A phenylalanine on an open β-strand lay at the center of this site, offering its backbone for strand pairing and its ring for hydrophobic packing. It belonged to the target, an SGNH/GDSL hydrolase family protein from an unclassified Clostridium. All structures and binding effects described here were computed, and none was measured in an experiment.

Target sequence: MTVENKGCGGAFSYQINKYLDTLISSDDNLVFVLMGLNDRKRKNGMGELKANCECVVDQLIRKGKMVVLLTPTPSVHSNEYYPNRIYHTDEVVGILRDIADSKNFLLVDNYKYITEHLAKNQLVIDDVIYGEGCINDGLHPSDYVQKLIFQNLIETLQI

Starting minibinder, 92 residues: MVEAKFSRFPGTAIVRIRIGGFRVVIIADAGPDAESVARALRRIFSLVLDHLSEEERRKFESGDKRFLRQFRRTFRRILREIPEEDSRLLVI

The binder's third strand paired with target residues Asn29 to Leu34, including that phenylalanine, Phe32. Its first helix lay against target Gln146, Phe150 and Leu153, and its third helix reached the target's C-terminus. This design served as the first lead.

## Trial 1: P83K

Binder Pro83, in the third helix, had no lasting contact with the target. With P83K, predicted binding improved relative to the starting design, and the variant became the current lead.

Lys83 rested against target Ile154 and formed a salt bridge with Glu155, while binder Leu47 and Leu89 gained contact with target Phe150. The likely benefit lay in replacing a helix-straining proline with a side chain able to reach the target, and need not have depended on charge.

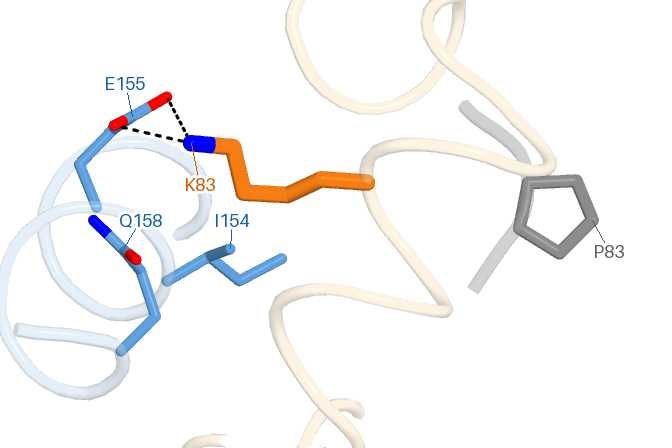
P83K beside target Ile154, Glu155 and Gln158, with the old binder laid onto the new pose, the old side chain gray, the new one orange and target residues blue. Each close-up shows one of several predicted models, with close polar atoms joined by dashes; a bond that most other predictions lack is treated as absent in the text.

## Trial 2: T12I/R23K/A30G

Binder Thr12 grazed target Ala11, Ile16 and Leu23, binder Arg23 lay against target Asp27, and binder Ala30 brushed target Leu37. Set against the current lead, T12I/R23K/A30G was indistinguishable in predicted binding and was not kept.

Ile12 packed more fully and reached target Tyr19, Lys23 formed a salt bridge with target Asp27, and Gly30 made no stable contact. The individual effects may have been small or may have cancelled.

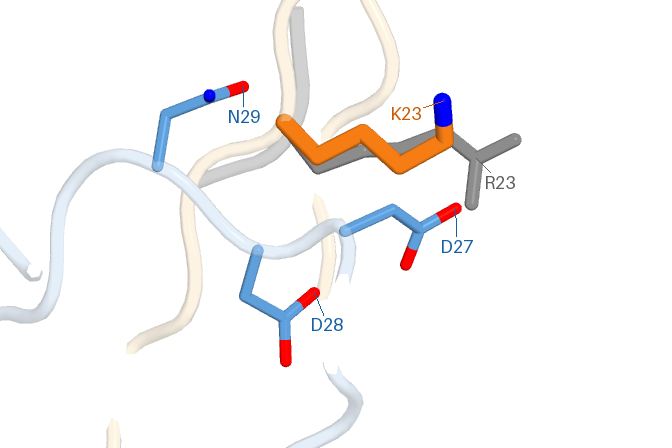
R23K with target Asp27, Asp28 and Asn29.

## Trial 3: F22Y/D29L/P32D

Binder Phe22 touched target Asn29, Leu30 and Met66. Binder Asp29, in a loop, hydrogen-bonded to the backbone of target Gly36, Leu37 and Asn38, and binder Pro32 sat against target Leu139 and His140. On this prediction, F22Y/D29L/P32D would make binding weaker, and it was dropped.

Tyr22 lost target Met66, and Asp32 lost target His140. Leu29 found nonpolar partners in target Ala11, Phe12 and Ile16 but gave up the aspartate's hydrogen bonds. A carboxylate suits a loop of backbone amides, so this was a plausible cost, although no mutation was isolated.

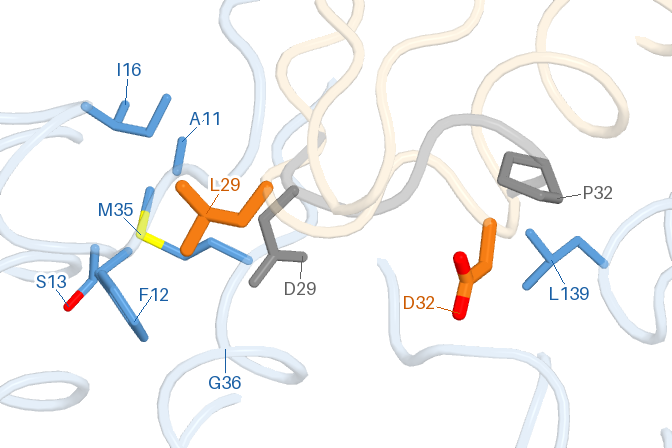
D29L and P32D with target Ala11, Phe12, Ile16, Met35, Gly36 and Leu139.

## Trial 4: I26V

Binder Ile26, in the third strand, leaned on target Phe32. I26V was flagged as making no apparent difference to predicted affinity, so the current lead stood.

Valine, one carbon smaller, only skimmed the ring. Binder Val24 and Leu41 also bordered target Phe32, which may have made the extra carbon dispensable.

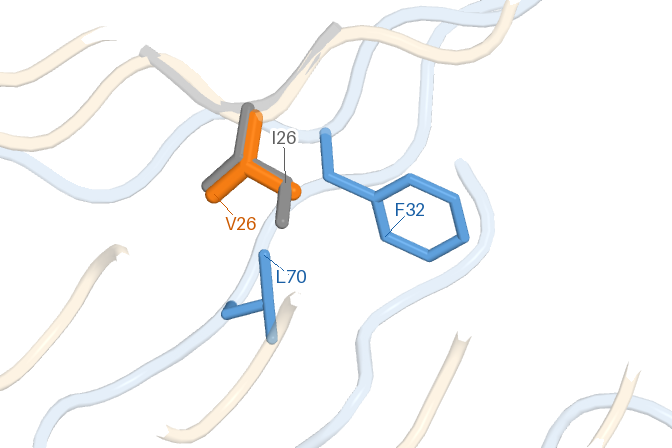
I26V with target Phe32 and Leu70.

## Trial 5: T12I/V24I/I26V

Binder Thr12 lightly touched the target patch around Ile16, while binder Val24 met target Leu30 and shared target Phe32 with binder Ile26. For T12I/V24I/I26V, computed binding was unchanged relative to the current lead, which was retained.

Ile12 settled against target Ala11, Ile16, Tyr19 and Leu23, and Ile24 and Val26 kept their predecessors' partners. These strand positions seemed to tolerate exchanges among β-branched residues.

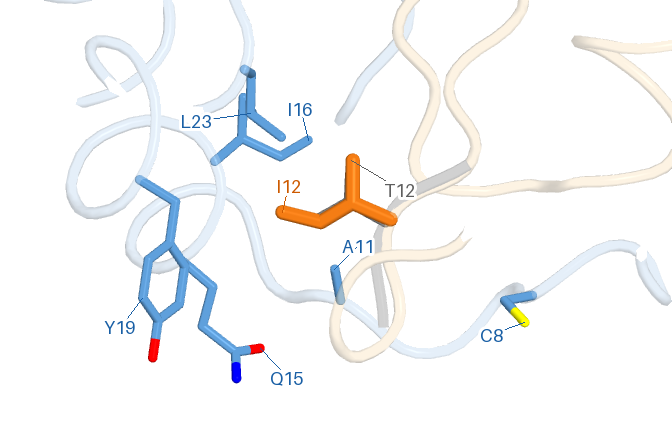
T12I with target Ala11, Ile16, Tyr19 and Leu23.

## Trial 6: F22T

Binder Phe22, early in the third strand, covered target Asn29, Leu30 and Met66. Compared with the current lead, F22T was predicted to be an inferior binder and was discarded.

Thr22 hydrogen-bonded to target Asn29 but no longer reached Leu30 or Met66. A small polar side chain apparently could not replace the ring on this hydrophobic patch. Tyrosine had also lost target Met66 in trial 3, though alongside other mutations.

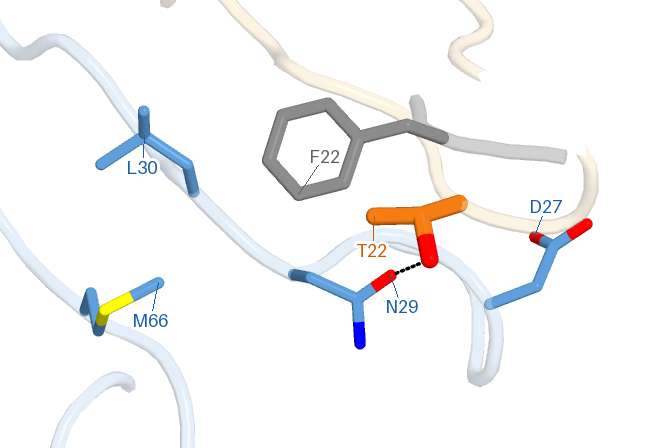
F22T with target Asp27, Asn29, Leu30 and Met66.

## Trial 7: R23K

Binder Arg23 lay against target Asp27, and its backbone paired with target Asn29 and Leu30. According to the prediction, R23K alone would leave binding no different, and it was not adopted.

Lys23 preserved the pairing and added a salt bridge to target Asp27. Surface ion pairs compete with water, which could explain why this one brought no gain.

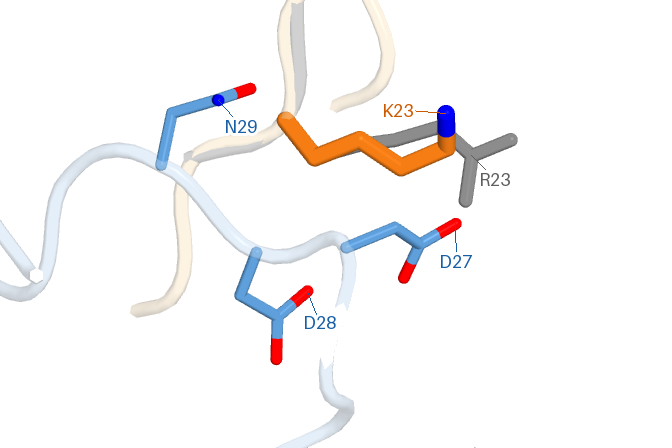
R23K beside target Asp27, Asp28 and Asn29.

## Trial 8: V91H

Val91, in the binder's tail, hydrogen-bonded through its backbone to target Lys147 and Gln151. The prediction flagged V91H as apparently neutral for affinity, and valine stayed.

His91 held no persistent contact, and binder Leu90 lost its hydrogen bond to target Gln151. These tail contacts probably contributed little.

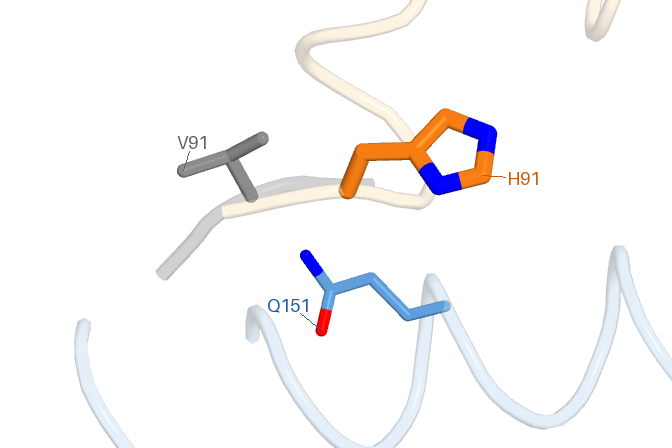
V91H near target Gln151.

## Trial 9: R88Y

Binder Arg88, also in the tail, made only glancing contact with target Lys147. The modelled binding call for R88Y was unchanged, so the current lead remained.

Tyr88 lay across target Phe150, Gln151 and Ile154 and hydrogen-bonded to Glu155. Meanwhile, binder Leu89 left target Phe150, and both it and binder Leu90 lost hydrogen bonds to target Gln151. The tail seemed to have traded one grip for another.

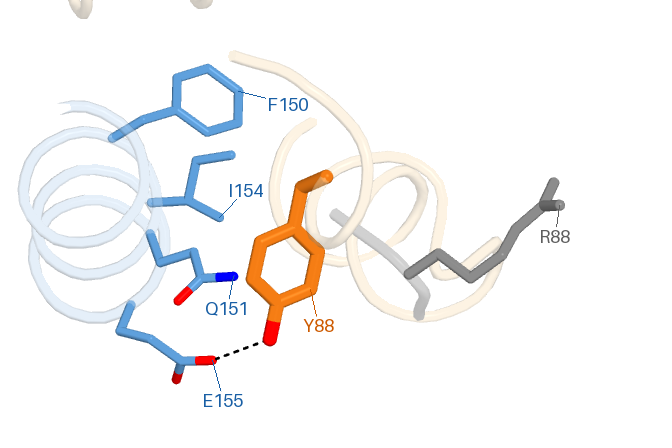
R88Y with target Phe150, Gln151, Ile154 and Glu155, the old binder laid onto the new pose.

## Trial 10: V25L

Binder Val25 paired with the backbone of target Leu30 and Phe32 and touched Ile24 and Asp28. In predicted binding, V25L could not be told apart from the current lead, and it was set aside.

Leu25 kept these contacts and reached target Val31, but binder Ile27 lost target Ile24. The larger side chain probably just redistributed the packing.

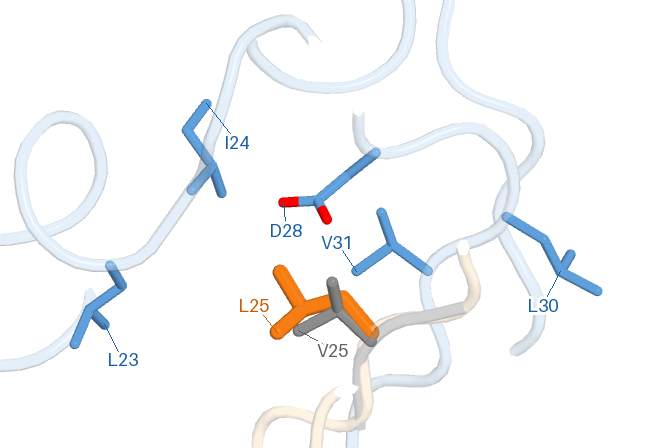
V25L with target Leu23, Ile24, Asp28, Leu30 and Val31.

## Trial 11: P32E

Binder Pro32, early in the first helix, rested on target Leu139 and His140. On this prediction, P32E would make binding neither stronger nor weaker, and proline was retained.

Glu32 touched target Gly138 and Leu139, and binder Arg39 regained a hydrogen bond to target Gln146. Tolerance of an acid here suggested that the loss in trial 3 owed more to F22Y or D29L, although aspartate need not behave like glutamate.

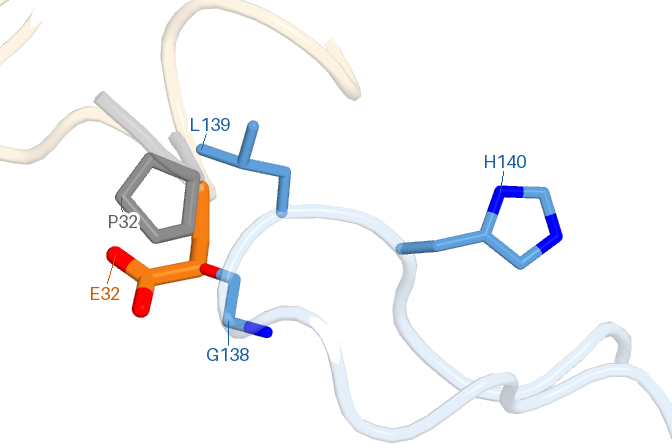
P32E with target Gly138, Leu139 and His140.

## Trial 12: L79M/R80M/L90R

Binder Leu79 touched target Leu157 and Gln158, binder Arg80 hydrogen-bonded to that glutamine, and binder Leu90 met target Gln151 and Ile154. L79M/R80M/L90R was flagged for no evident change in computed affinity and went no further.

Met79 shifted to target Ile154, and Met80 had no regular partner. Arg90 formed a salt bridge with target Glu155 as binder Lys83 lost its own, so gains and losses may have balanced.

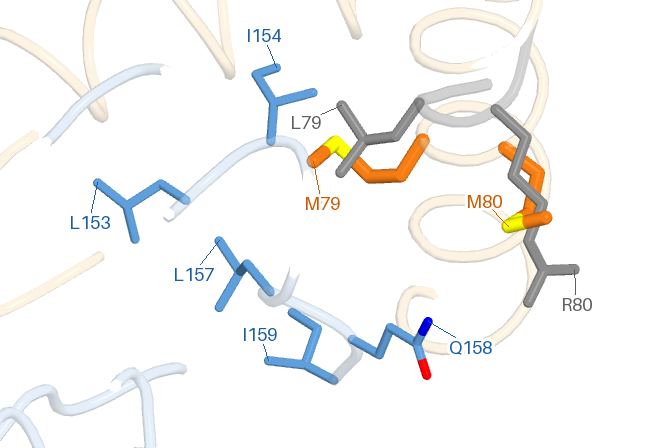
L79M and R80M with target Leu153, Ile154, Leu157, Gln158 and Ile159.

## Trial 13: K83L

Binder Lys83 touched target Ile154 and paired with the charge of Glu155. With K83L, predicted binding was unchanged relative to the current lead, and lysine was carried forward.

Leu83 packed against target Ile154 and Gln158 without a salt bridge. This suggested that the gain in trial 1 came from what lysine and leucine shared: compatibility with a helix and enough reach to meet target Ile154.

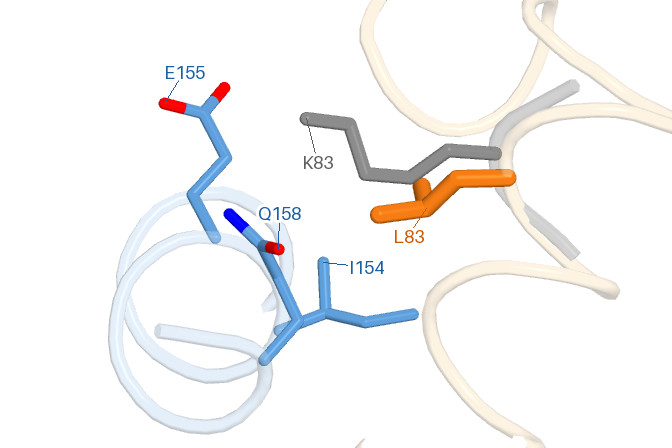
K83L with target Ile154, Glu155 and Gln158.

## Trial 14: F9L

Binder Phe9, in the first strand, lay on target Tyr19 and Leu23. Set against the current lead, F9L showed equivalent modelled binding and was not taken up.

Leu9 made no sustained contact with the target. The contacts did not explain why losing the ring's packing carried no apparent cost.

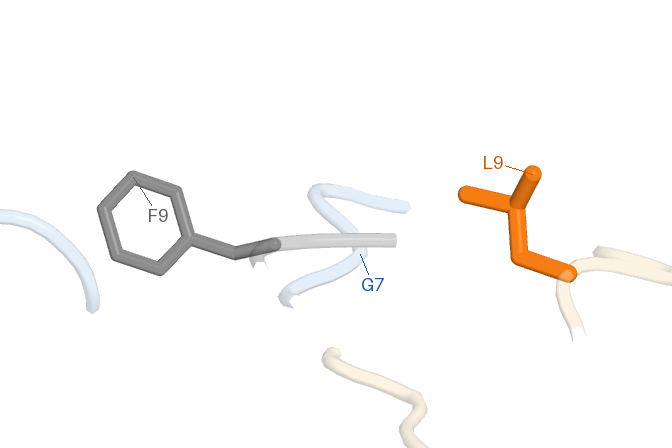
F9L with target Gly7, the old binder laid onto the new pose.

## Trial 15: I27Y/A28R/R39Y

In the paired strand, binder Ile27 fitted against target Leu23, Ile24 and Val31, and binder Ala28 against target Leu34. Binder Arg39, in the first helix, touched target Gln146. The prediction was that I27Y/A28R/R39Y would make binding far weaker, and it was rejected.

Tyr27 kept the backbone pairing and exchanged target Ile24 for Val33. Arg28 and Tyr39 kept the old partners, but binder Asp33 lost target Leu34. These modest changes did not account for so large a drop. Bulky, more polar side chains at binder positions 27 and 28 may have crowded a hydrophobic seam, but none of the mutations was tested alone.

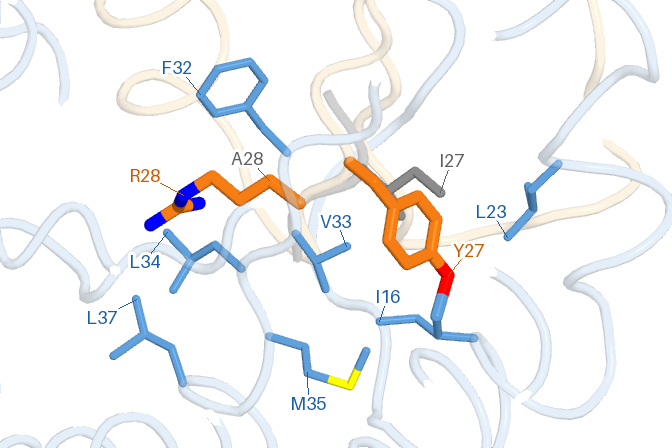
I27Y and A28R with target Leu23, Phe32, Val33, Leu34 and Met35.

## Trial 16: P10E/R72F/R76Q

Binder Pro10, in a loop, brushed target Ala11. In the third helix, binder Arg72 and Arg76 hydrogen-bonded to the backbone of target Ile159, and the latter arginine also touched target Gln158. P10E/R72F/R76Q was flagged for a large gain in predicted affinity and became the current lead.

Phe72 lay against target Leu30, Met66 and Leu106, Glu10 met target Tyr19, and Gln76 hydrogen-bonded to the backbone of target Leu157. Another ring on the hydrophobic patch served by binder Phe22 offered an explanation consistent with trial 6. The mutations came together, however, so none could be credited individually.

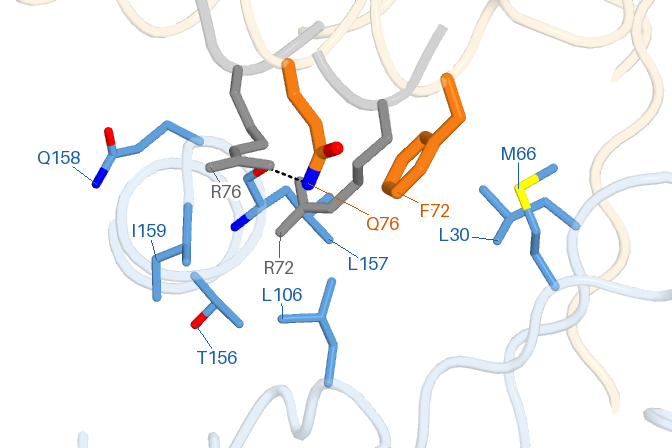
R72F and R76Q with target Leu30, Met66, Leu106, Leu157, Gln158 and Ile159.

## The resulting design and the target's preferences

The best design overall carried P10E/R72F/R76Q/P83K. It was predicted to bind far better than the start, with a confidently modelled interface.

Final sequence: MVEAKFSRFEGTAIVRIRIGGFRVVIIADAGPDAESVARALRRIFSLVLDHLSEEERRKFESGDKRFLRQFFRTFQRILREIKEEDSRLLVI

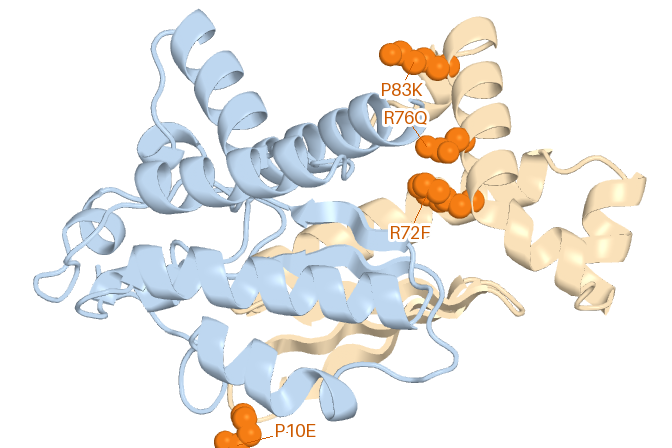
The whole final complex, with the target pale blue, the binder pale orange and side chains that differ from the start as orange spheres.

The predictions favored a binder strand paired with target Asn29 to Leu34, with aliphatic side chains at binder positions 24 to 27 and a small residue at 28. Binder Asp29 followed it, hydrogen-bonding to the backbone of target Gly36 to Asn38. Binder Ala40, Leu41 and Ile44 covered the target helix around Phe150 and Leu153, though they were never varied.

They also favored hydrophobic cover for target Leu30 and Met66, supplied by binder Phe22 and by Phe72, which arrived together with Glu10 and Gln76. At binder position 83, they preferred a helix-compatible residue reaching target Ile154, whether lysine or leucine.

On this computed evidence, the choices to avoid in the binder were proline at 83 and a small polar residue at 22. Less certainly, because they were tried only in combination, they also included a nonpolar residue at 29 and bulky residues at 27 and 28. A salt bridge to target Asp27, conservative aliphatic swaps in the strand and changes to the tail brought no predicted gain.